Student: The target is a MarR family winged helix-turn-helix transcriptional regulator from Lactobacillaceae.

Target sequence: MDEILLSLNDVSKKHQLRILHNTKANGLTIAEWNLLNQIINGNNTQDKISMQTGLDISTLSRQLKRLVEKSMIIKKAIGHDKRQLVYTATNKGQQSFENIELLNKDLDGKIFNQWSDEEKQVIQKLILRLNNSLSQI

Starting minibinder sequence: SSPEDERAAAELIEEGRALAAEIEALLRSGDPGAEAEIQRLMNELLNAAQEIGEYLEDPDLRFSASQYMGGPYSEEDILDFLEYFRNFANQ

A model of the two together, with the target as the first chain:
């Protein structure tokens, strides 16, 4: 495997570990953080979340239960017959999400602190070119 | 990791064992009608393994599960991951 591709793997692993540390500092796994993001952005039923994420219903039910147990979301029956369940972020859930966003922005700043704007533009263009090369195979 | 995370991981490991056993049984049955269920169960197992890795802060488990994600899963890939997961779970 080319050294560039090996390096991309290593960078991805290191970055994901830093993201995990930020989510765990706020009581969430990355999986739970992604699910909370869906709910905050309006995908607030199991069907909507499953359609957006591709998560199977068993996985989704487990992760929703965990978020409820952590007081990050609540579930509410709605409609005349109370047959629809919607999920809503609590104040704790909203605050945890915003804190993770701030920590991830701080991480980005630390990663690129010694980078010029030109260096960031060049790497972005080269990564896009690599992505296009992979997509044309 | 916290005692809560360790308990969540332990429970999810047991669910993963049950999923692995069910996938193996369906593969061994040779029933061509089981393919969609095998694919769904494999997806559940891979999601569970990633979550176990997050609870335990185990990047190798997370990375190994993520390499398979996105199906469709070949029988070779399924059997390879089942062996890996069982070895992990038996430590």
């Amino acid at each position: 495997m080319d050294e560039i591709l090996l390096s991309l793997n290593d960078v991805s692993k290191k970055h994901q570990l830093r993201i995990l540390h930020n989510t765990k500092a706020n009581g969430l796994t990355i999986a739970e953080w992604n699910l909370l993001n869906q709910i905050i952005n309006g995908n607030n039923t199991q069907d909507k979340i499953s359609m957006q994420t591709g998560l199977d219903i068993s996985t989704l039910s487990r992760q929703l239960k965990r978020l409820v147990e952590k007081s990050m979301i609540i579930k509410k029956a709605i409609g005349h017959d109370k047959r629809q369940l919607v999920y809503t972020a609590t104040n704790k859930g909203q605050q945890s999400f915003e804190n993770i966003e701030l920590l991830n922005k701080d991480l980005d700043g630390k990663i690129f602190n010694q980078w010029s704007d030109e260096e960031k533009q060049v790497i972005q263009k080269l990564i896009l070119r690599l992505n296009n090369s992979l997509s044309q195979i | 990791s916290s005692p809560e995370d360790e308990r969540a991981a332990a429970e999810l490991i047991e669910e993963g064992r049950a999923l692995a056993a069910e996938i193996e049984a369906l593969l061994r049955s040779g029933d061509p009608g089981a393919e969609a269920e095998i694919q769904r169960l494999m997806n559940e197992l891979l999601n569970a393994a990633q979550e176990i890795g997050e609870y335990l802060e185990d990047p190798d488990l997370r990375f190994s599960a993520s390499q398979y994600m996105g199906g469709p899963y070949s029988e070779e890939d399924i059997l390879d991951f089942l062996e890996y997961f069982r070895n992990f779970a038996n430590q």

Tutor: All structures and outcomes here are computed predictions, untested by experiment.

Student: Trial 1 makes E15D, A48W and Y55E in the starting binder, our first parent. What happens?

Tutor: It ranks far lower. In the parent, binder Y55 in helix 2 rests against target T29 and hydrogen-bonds to target E32, while binder E15 and A48 only graze target R62. A glutamate near E32 could be repelled, but the variant has no reliable placement on the target, and no single change can be blamed.

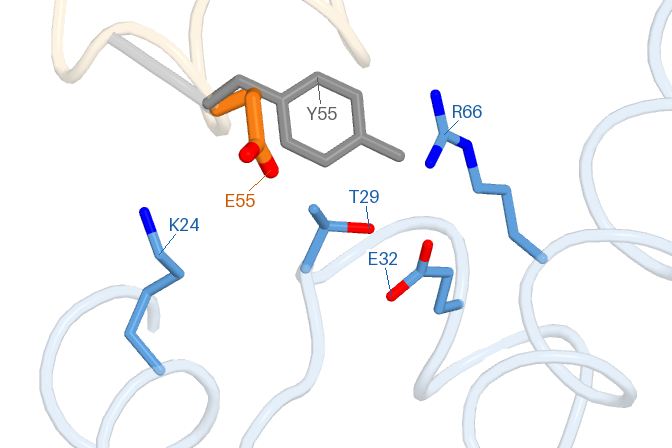
Y55E laid onto the parent's pose, with the old side chain gray, the new one orange and target K24, T29, E32 and R66 blue. Throughout, dashed lines are the polar contacts of just the one model drawn; the text counts only contacts that most of the models share.

Student: How about L12A, E15Q and E44R in trial 2?

Tutor: Predicted binding is much weaker. Binder L12 in helix 1 lies against target R62, and binder E44 in helix 2 sits by the like-charged target D56. Alanine may give up useful packing, but the model cannot settle on a pose, so the cause stays open.

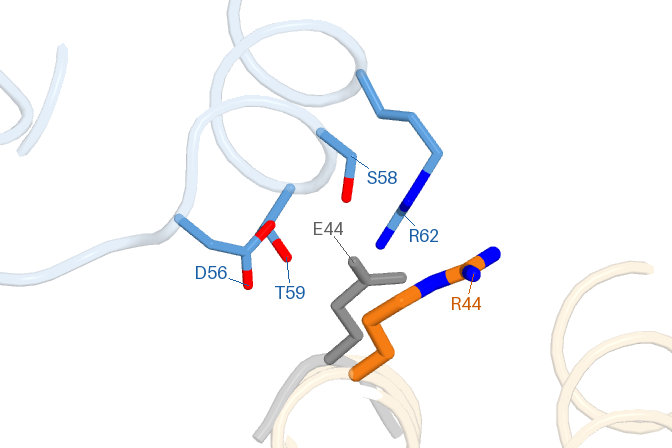
E44R beside target D56, S58, T59 and R62.

Student: And trial 3, L12Q with E54N?

Tutor: This ranks far worse. Binder E54 in helix 2 fits against target L20, T29 and I30. It hydrogen-bonds to the backbone of target I30 and A31, and through its own backbone to target K24. The shorter asparagine might not span that site, though the pose is uncertain and L12 changes too.

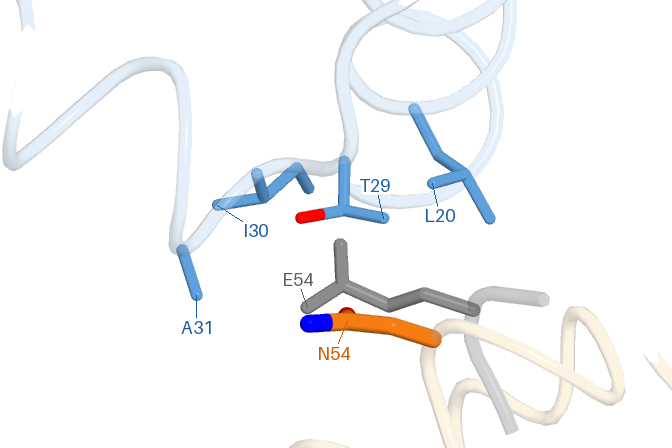
E54N beside target L20, T29, I30 and A31.

Student: What do E15R and E44Y do in trial 4?

Tutor: The pair is predicted to be very damaging. One change puts a positive charge near target R62, and the other a bulky ring by target D56. Repulsion or crowding is plausible, but there is no dependable pose to show either.

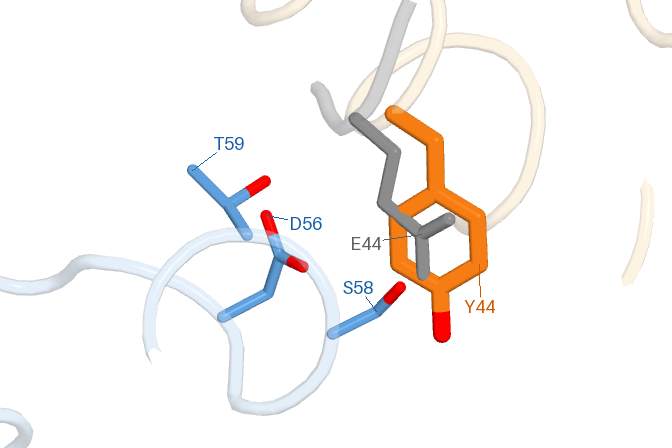
E44Y beside target D56, S58 and T59.

Student: Trial 5 makes E6R and R62M in the binder. How does it fare?

Tutor: Predicted binding is much stronger, and this becomes the parent. The binder's own R62, in helix 3, only brushes target Q16, L17, L20 and I30, whereas methionine settles against L17 and L20. A flexible, nonpolar side chain probably suits those leucines better than a charged one. Binder position 6 has no lasting contact either way, although this trial does not separate the changes.

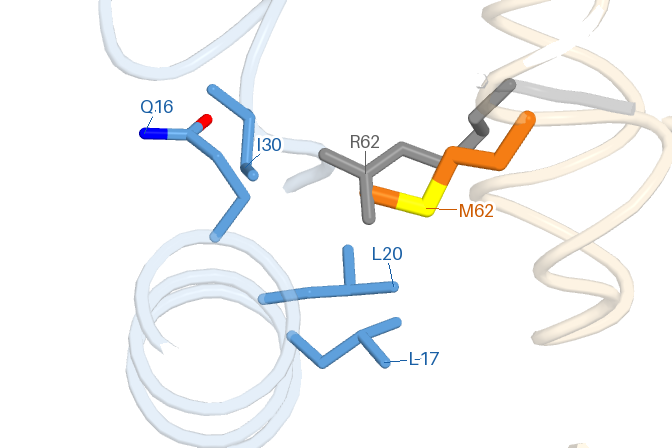
Binder R62M beside target Q16, L17, L20 and I30.

Student: What about trial 6, E54L and Y55S?

Tutor: It ranks far below the new parent. There, binder Y55 touches target T29 and R66 and hydrogen-bonds to target E32, R66 and, through its backbone, K24. Serine lacks the ring's reach, and leucine cannot make the side-chain hydrogen bonds of binder E54. Either loss could explain why no convincing pose emerges.

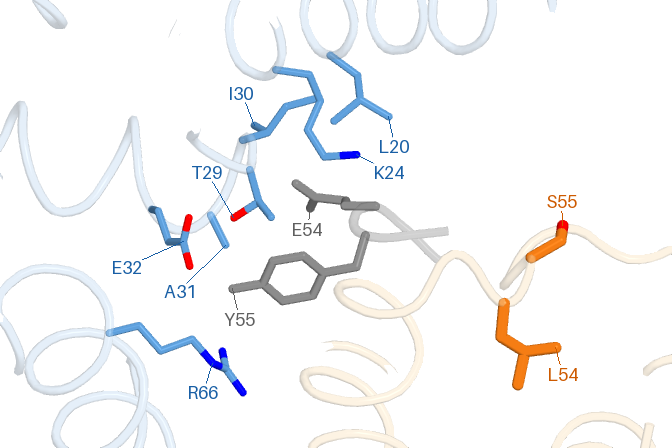
E54L and Y55S laid onto the parent's pose, near target T29, I30, A31, E32 and R66.

Student: Trial 7 combines R40Y, E54S and Y55W. The result?

Tutor: Together they are predicted to be very harmful. Binder R40 in helix 2 has no consistent partner, so suspicion falls on the other two positions: serine is much shorter than glutamate, and tryptophan lacks tyrosine's hydroxyl. The new contacts cannot be assigned reliably.

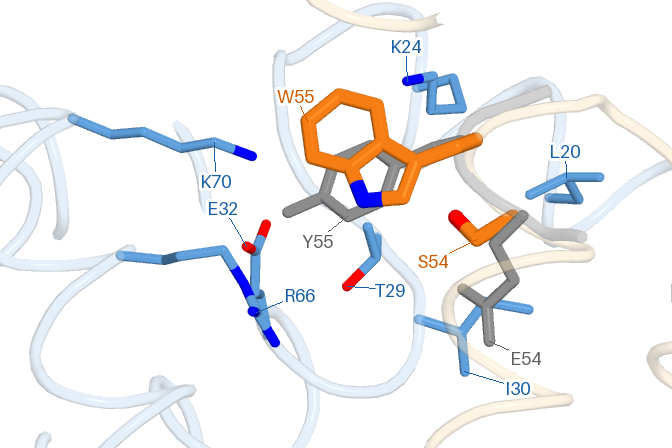
E54S and Y55W near target L20, T29, I30, E32 and R66.

Student: And E54V with P59I in trial 8?

Tutor: Predicted binding is far weaker. Binder P59 in helix 3 leans on target L17. Isoleucine is also nonpolar but lacks proline's backbone constraint, while valine removes the carboxylate at binder position 54. Both could matter, and the binder's placement is unresolved.

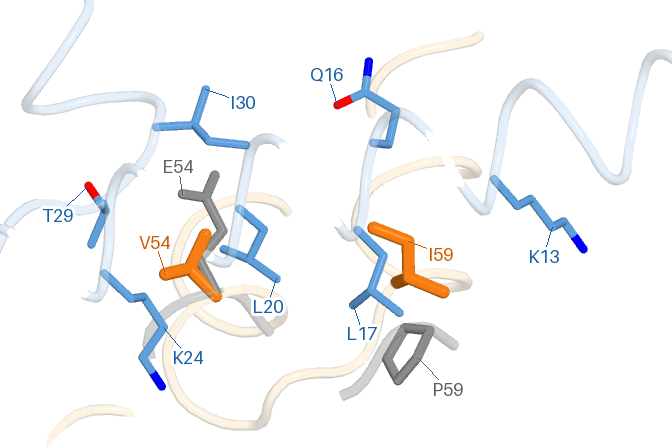
E54V and P59I near target L17, L20, T29 and I30.

Student: How does trial 9 go, with E44R, M62R and S66N?

Tutor: It ranks much worse. Binder R44 replaces a like-charge pairing with a salt bridge to target D56, and binder D60 gains one to target K13. However, binder position 62 trades its contact with target L17 and L20 for a hydrogen bond to target Q16, and binder Y55 loses its backbone bond to target K24. Binder position 66 makes no stable contact. The new polar contacts apparently cannot make up for the losses.

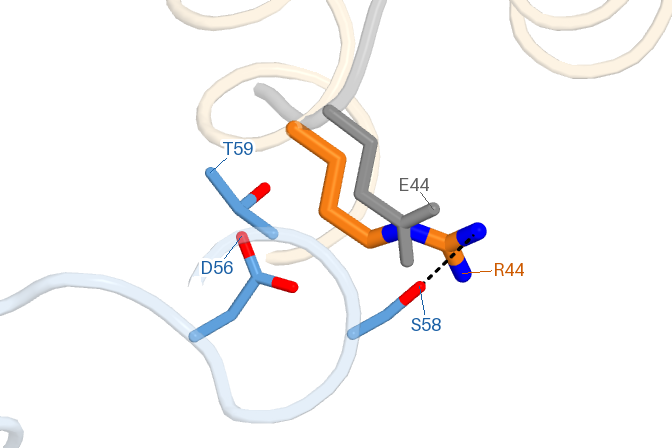
E44R beside target D56, S58 and T59.

Student: What comes of E15D, E54L and F63Y in trial 10?

Tutor: The set is predicted to be severely damaging. In this parent, binder E15 forms a salt bridge with target R62, and binder F63 in helix 3 lies along target K13, Q16 and L17. Aspartate shortens the acid's reach, leucine removes hydrogen-bond acceptors, and tyrosine adds a polar group. Without a trustworthy pose, their roles are unclear.

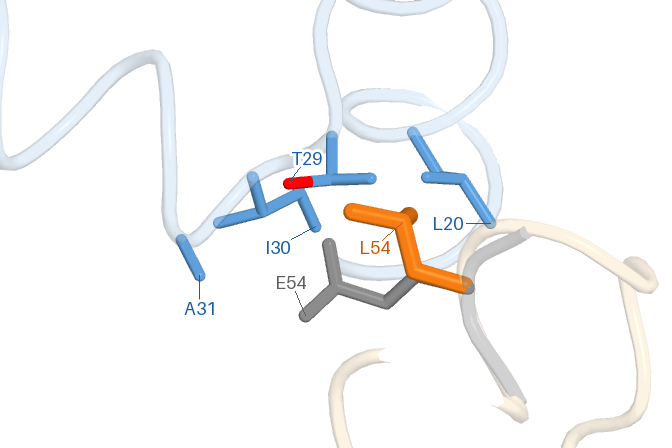
E54L laid onto the parent's pose, near target L20, T29, I30 and A31.

Student: And trial 11, A48R and Y55W?

Tutor: This ranks much lower. Binder A48 in helix 2 just reaches target R62, so arginine could bring crowding and repulsion. Tryptophan may also fail to replace tyrosine's bonds to target E32 and R66. Both ideas are inferred from the parent, as the variant's position is uncertain.

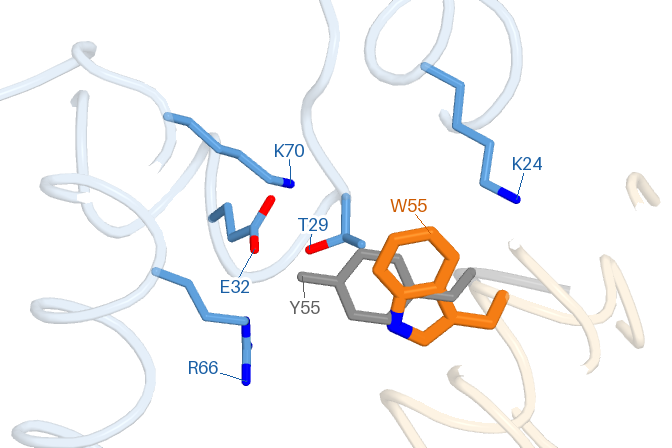
Y55W beside target K24, T29, E32, R66 and K70.

Student: Trial 12 pairs E54F with Y55R. What happens?

Tutor: Predicted binding is much weaker, with no clear docking arrangement. Phenylalanine's ring cannot reproduce glutamate's bonds to the target backbone. Arginine might pair with target E32, but would also sit near the positive target K24 and R66.

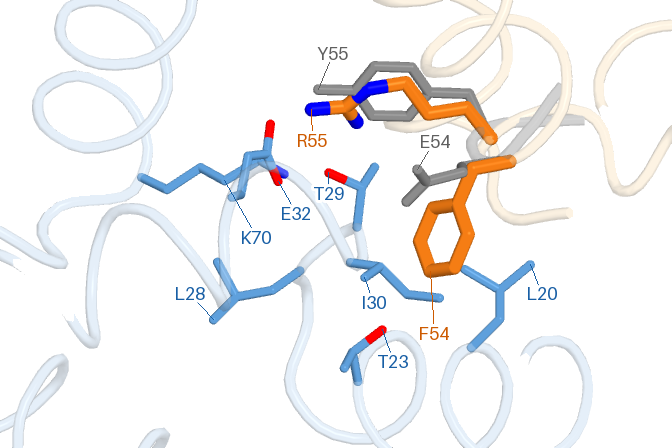
E54F and Y55R laid onto the parent's pose, near target L20, T29, I30 and E32.

Student: What about E44R, S66N and D77E in trial 13?

Tutor: They are predicted to be tolerated, ranking about level with the parent, which stays. Binder R44 touches target D56 and S58 as glutamate does, without a salt bridge here. Binder positions 66 and 77 have no regular partners before or after. Trial 9 shares E44R and S66N, so its drop most likely comes from M62R.

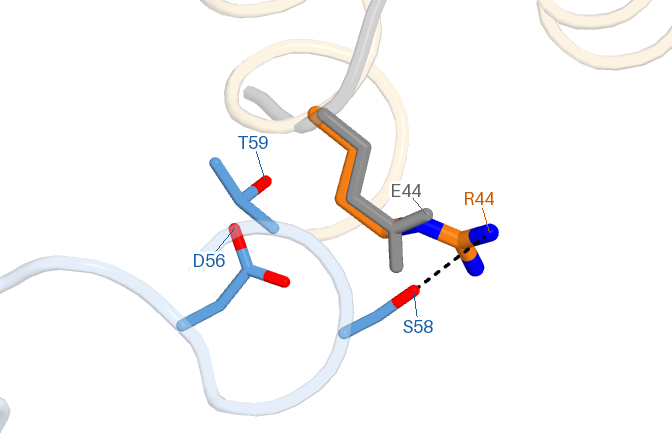
E44R beside target D56, S58 and T59.

Student: How do A48S, Y55E and E57L fare in trial 14?

Tutor: The design ranks far worse. Binder S48 gains a hydrogen bond to target R62. Binder E55 still touches target T29 and forms a salt bridge with target K24, but loses tyrosine's bonds to target E32 and R66 and sits near E32's negative charge. In the binder's loop, L57 meets target L20 in place of E57's salt bridge to K24, and binder E54 loses its backbone bond to that lysine. The disrupted polar network probably outweighs the gains.

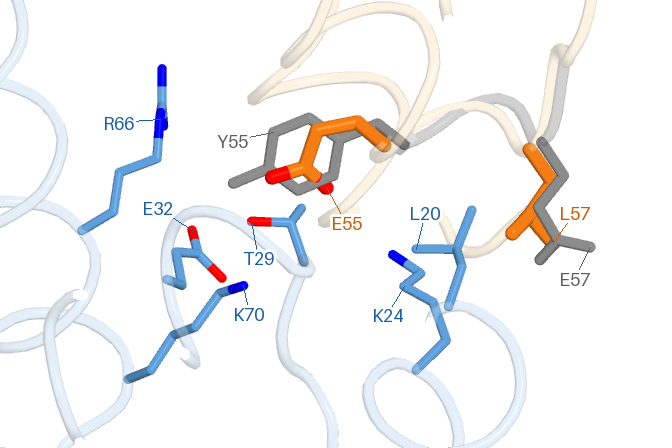
Y55E and E57L near target L20, K24, T29, E32 and R66.

Student: And trial 15, with E44M, N47H and Y68R?

Tutor: It ranks higher and becomes the parent. Binder M44 keeps the contact with target D56 and S58 without putting two acids together. In helix 2, binder H47 touches target L55 as well as T59, where asparagine reaches only T59. Binder position 68 has no persistent contact in either form. Less repulsion and broader packing may both help, but neither is tested alone.

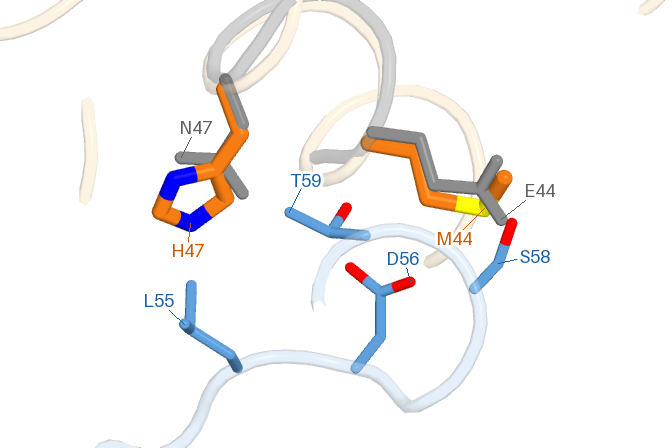
E44M and N47H beside target L55, D56, S58 and T59.

Student: Trial 16 makes D5E and M44L. The result?

Tutor: Predicted binding is weaker. Binder E5 in helix 1 keeps aspartate's salt bridge to target K24 and adds packing there. Binder L44 still touches target D56 but loses S58. Branched leucine may follow this surface less well than methionine, though D5E could also contribute.

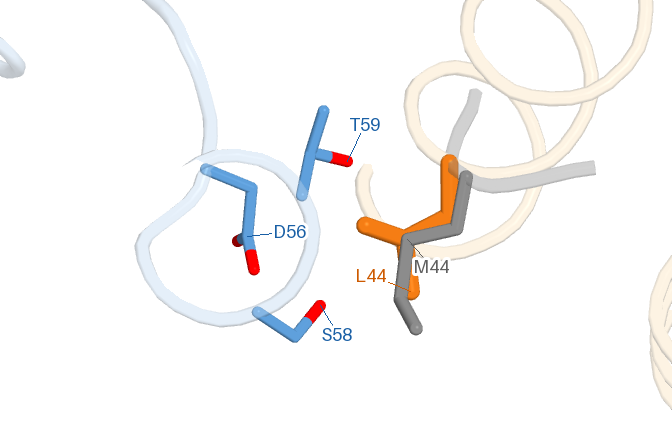
M44L beside target D56, S58 and T59.

Student: What about S1A, E51F and E54P in trial 17?

Tutor: The combination is predicted to be very harmful. Binder S1 only skims target K24, but binder E51 in helix 2 forms a salt bridge with target R62 and a hydrogen bond with target Q63. Phenylalanine can make neither, and proline removes another carboxylate and may distort the helix. No credible pose is available to check this.

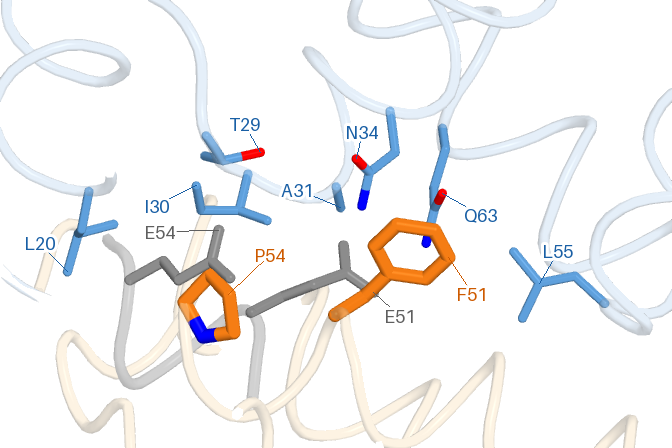
E54P and E51F near target L20, T29, I30, A31, L55 and Q63.

Student: Which design ranks best overall?

Tutor: The one from trial 15, carrying E6R, E44M, N47H, R62M and Y68R. It ranks far above the start, and its interface is predicted with confidence.

Final sequence: SSPEDRRAAAELIEEGRALAAEIEALLRSGDPGAEAEIQRLMNMLLHAAQEIGEYLEDPDLMFSASQRMGGPYSEEDILDFLEYFRNFANQ

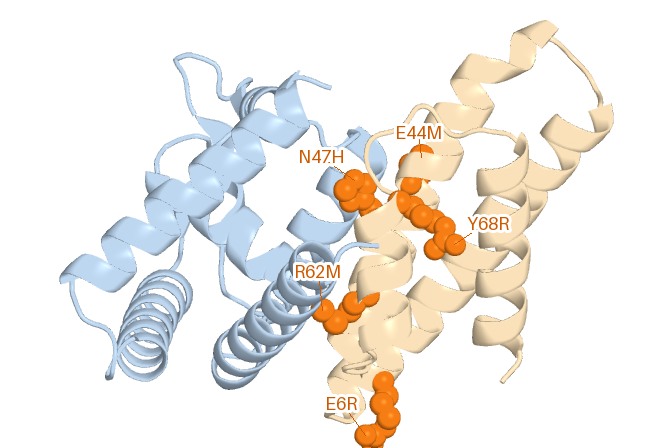
The final complex, with the target pale blue, the binder pale orange and side chains that differ from the start as orange spheres.

Student: What does this target want from a binder?

Tutor: The predictions favor nonpolar side chains from binder helix 3 against the target's leucines: M62 on L17 and L20, with P59 and F63 also on L17. In helix 2, they favor flexible, uncharged M44 by target D56 and S58, together with H47 by target L55 and T59.

They also favor keeping binder E54 for the backbone of target I30 and A31, and binder Y55 for target T29, E32 and R66. Every trial replacing either ranks far lower, though always with another change present. Binder acids complete the modelled interface, with D5 and E57 meeting target K24, and E15 and E51 meeting target R62.

The predictions argue against arginine facing the target's leucines, and against trading established packing or hydrogen bonds for an extra salt bridge.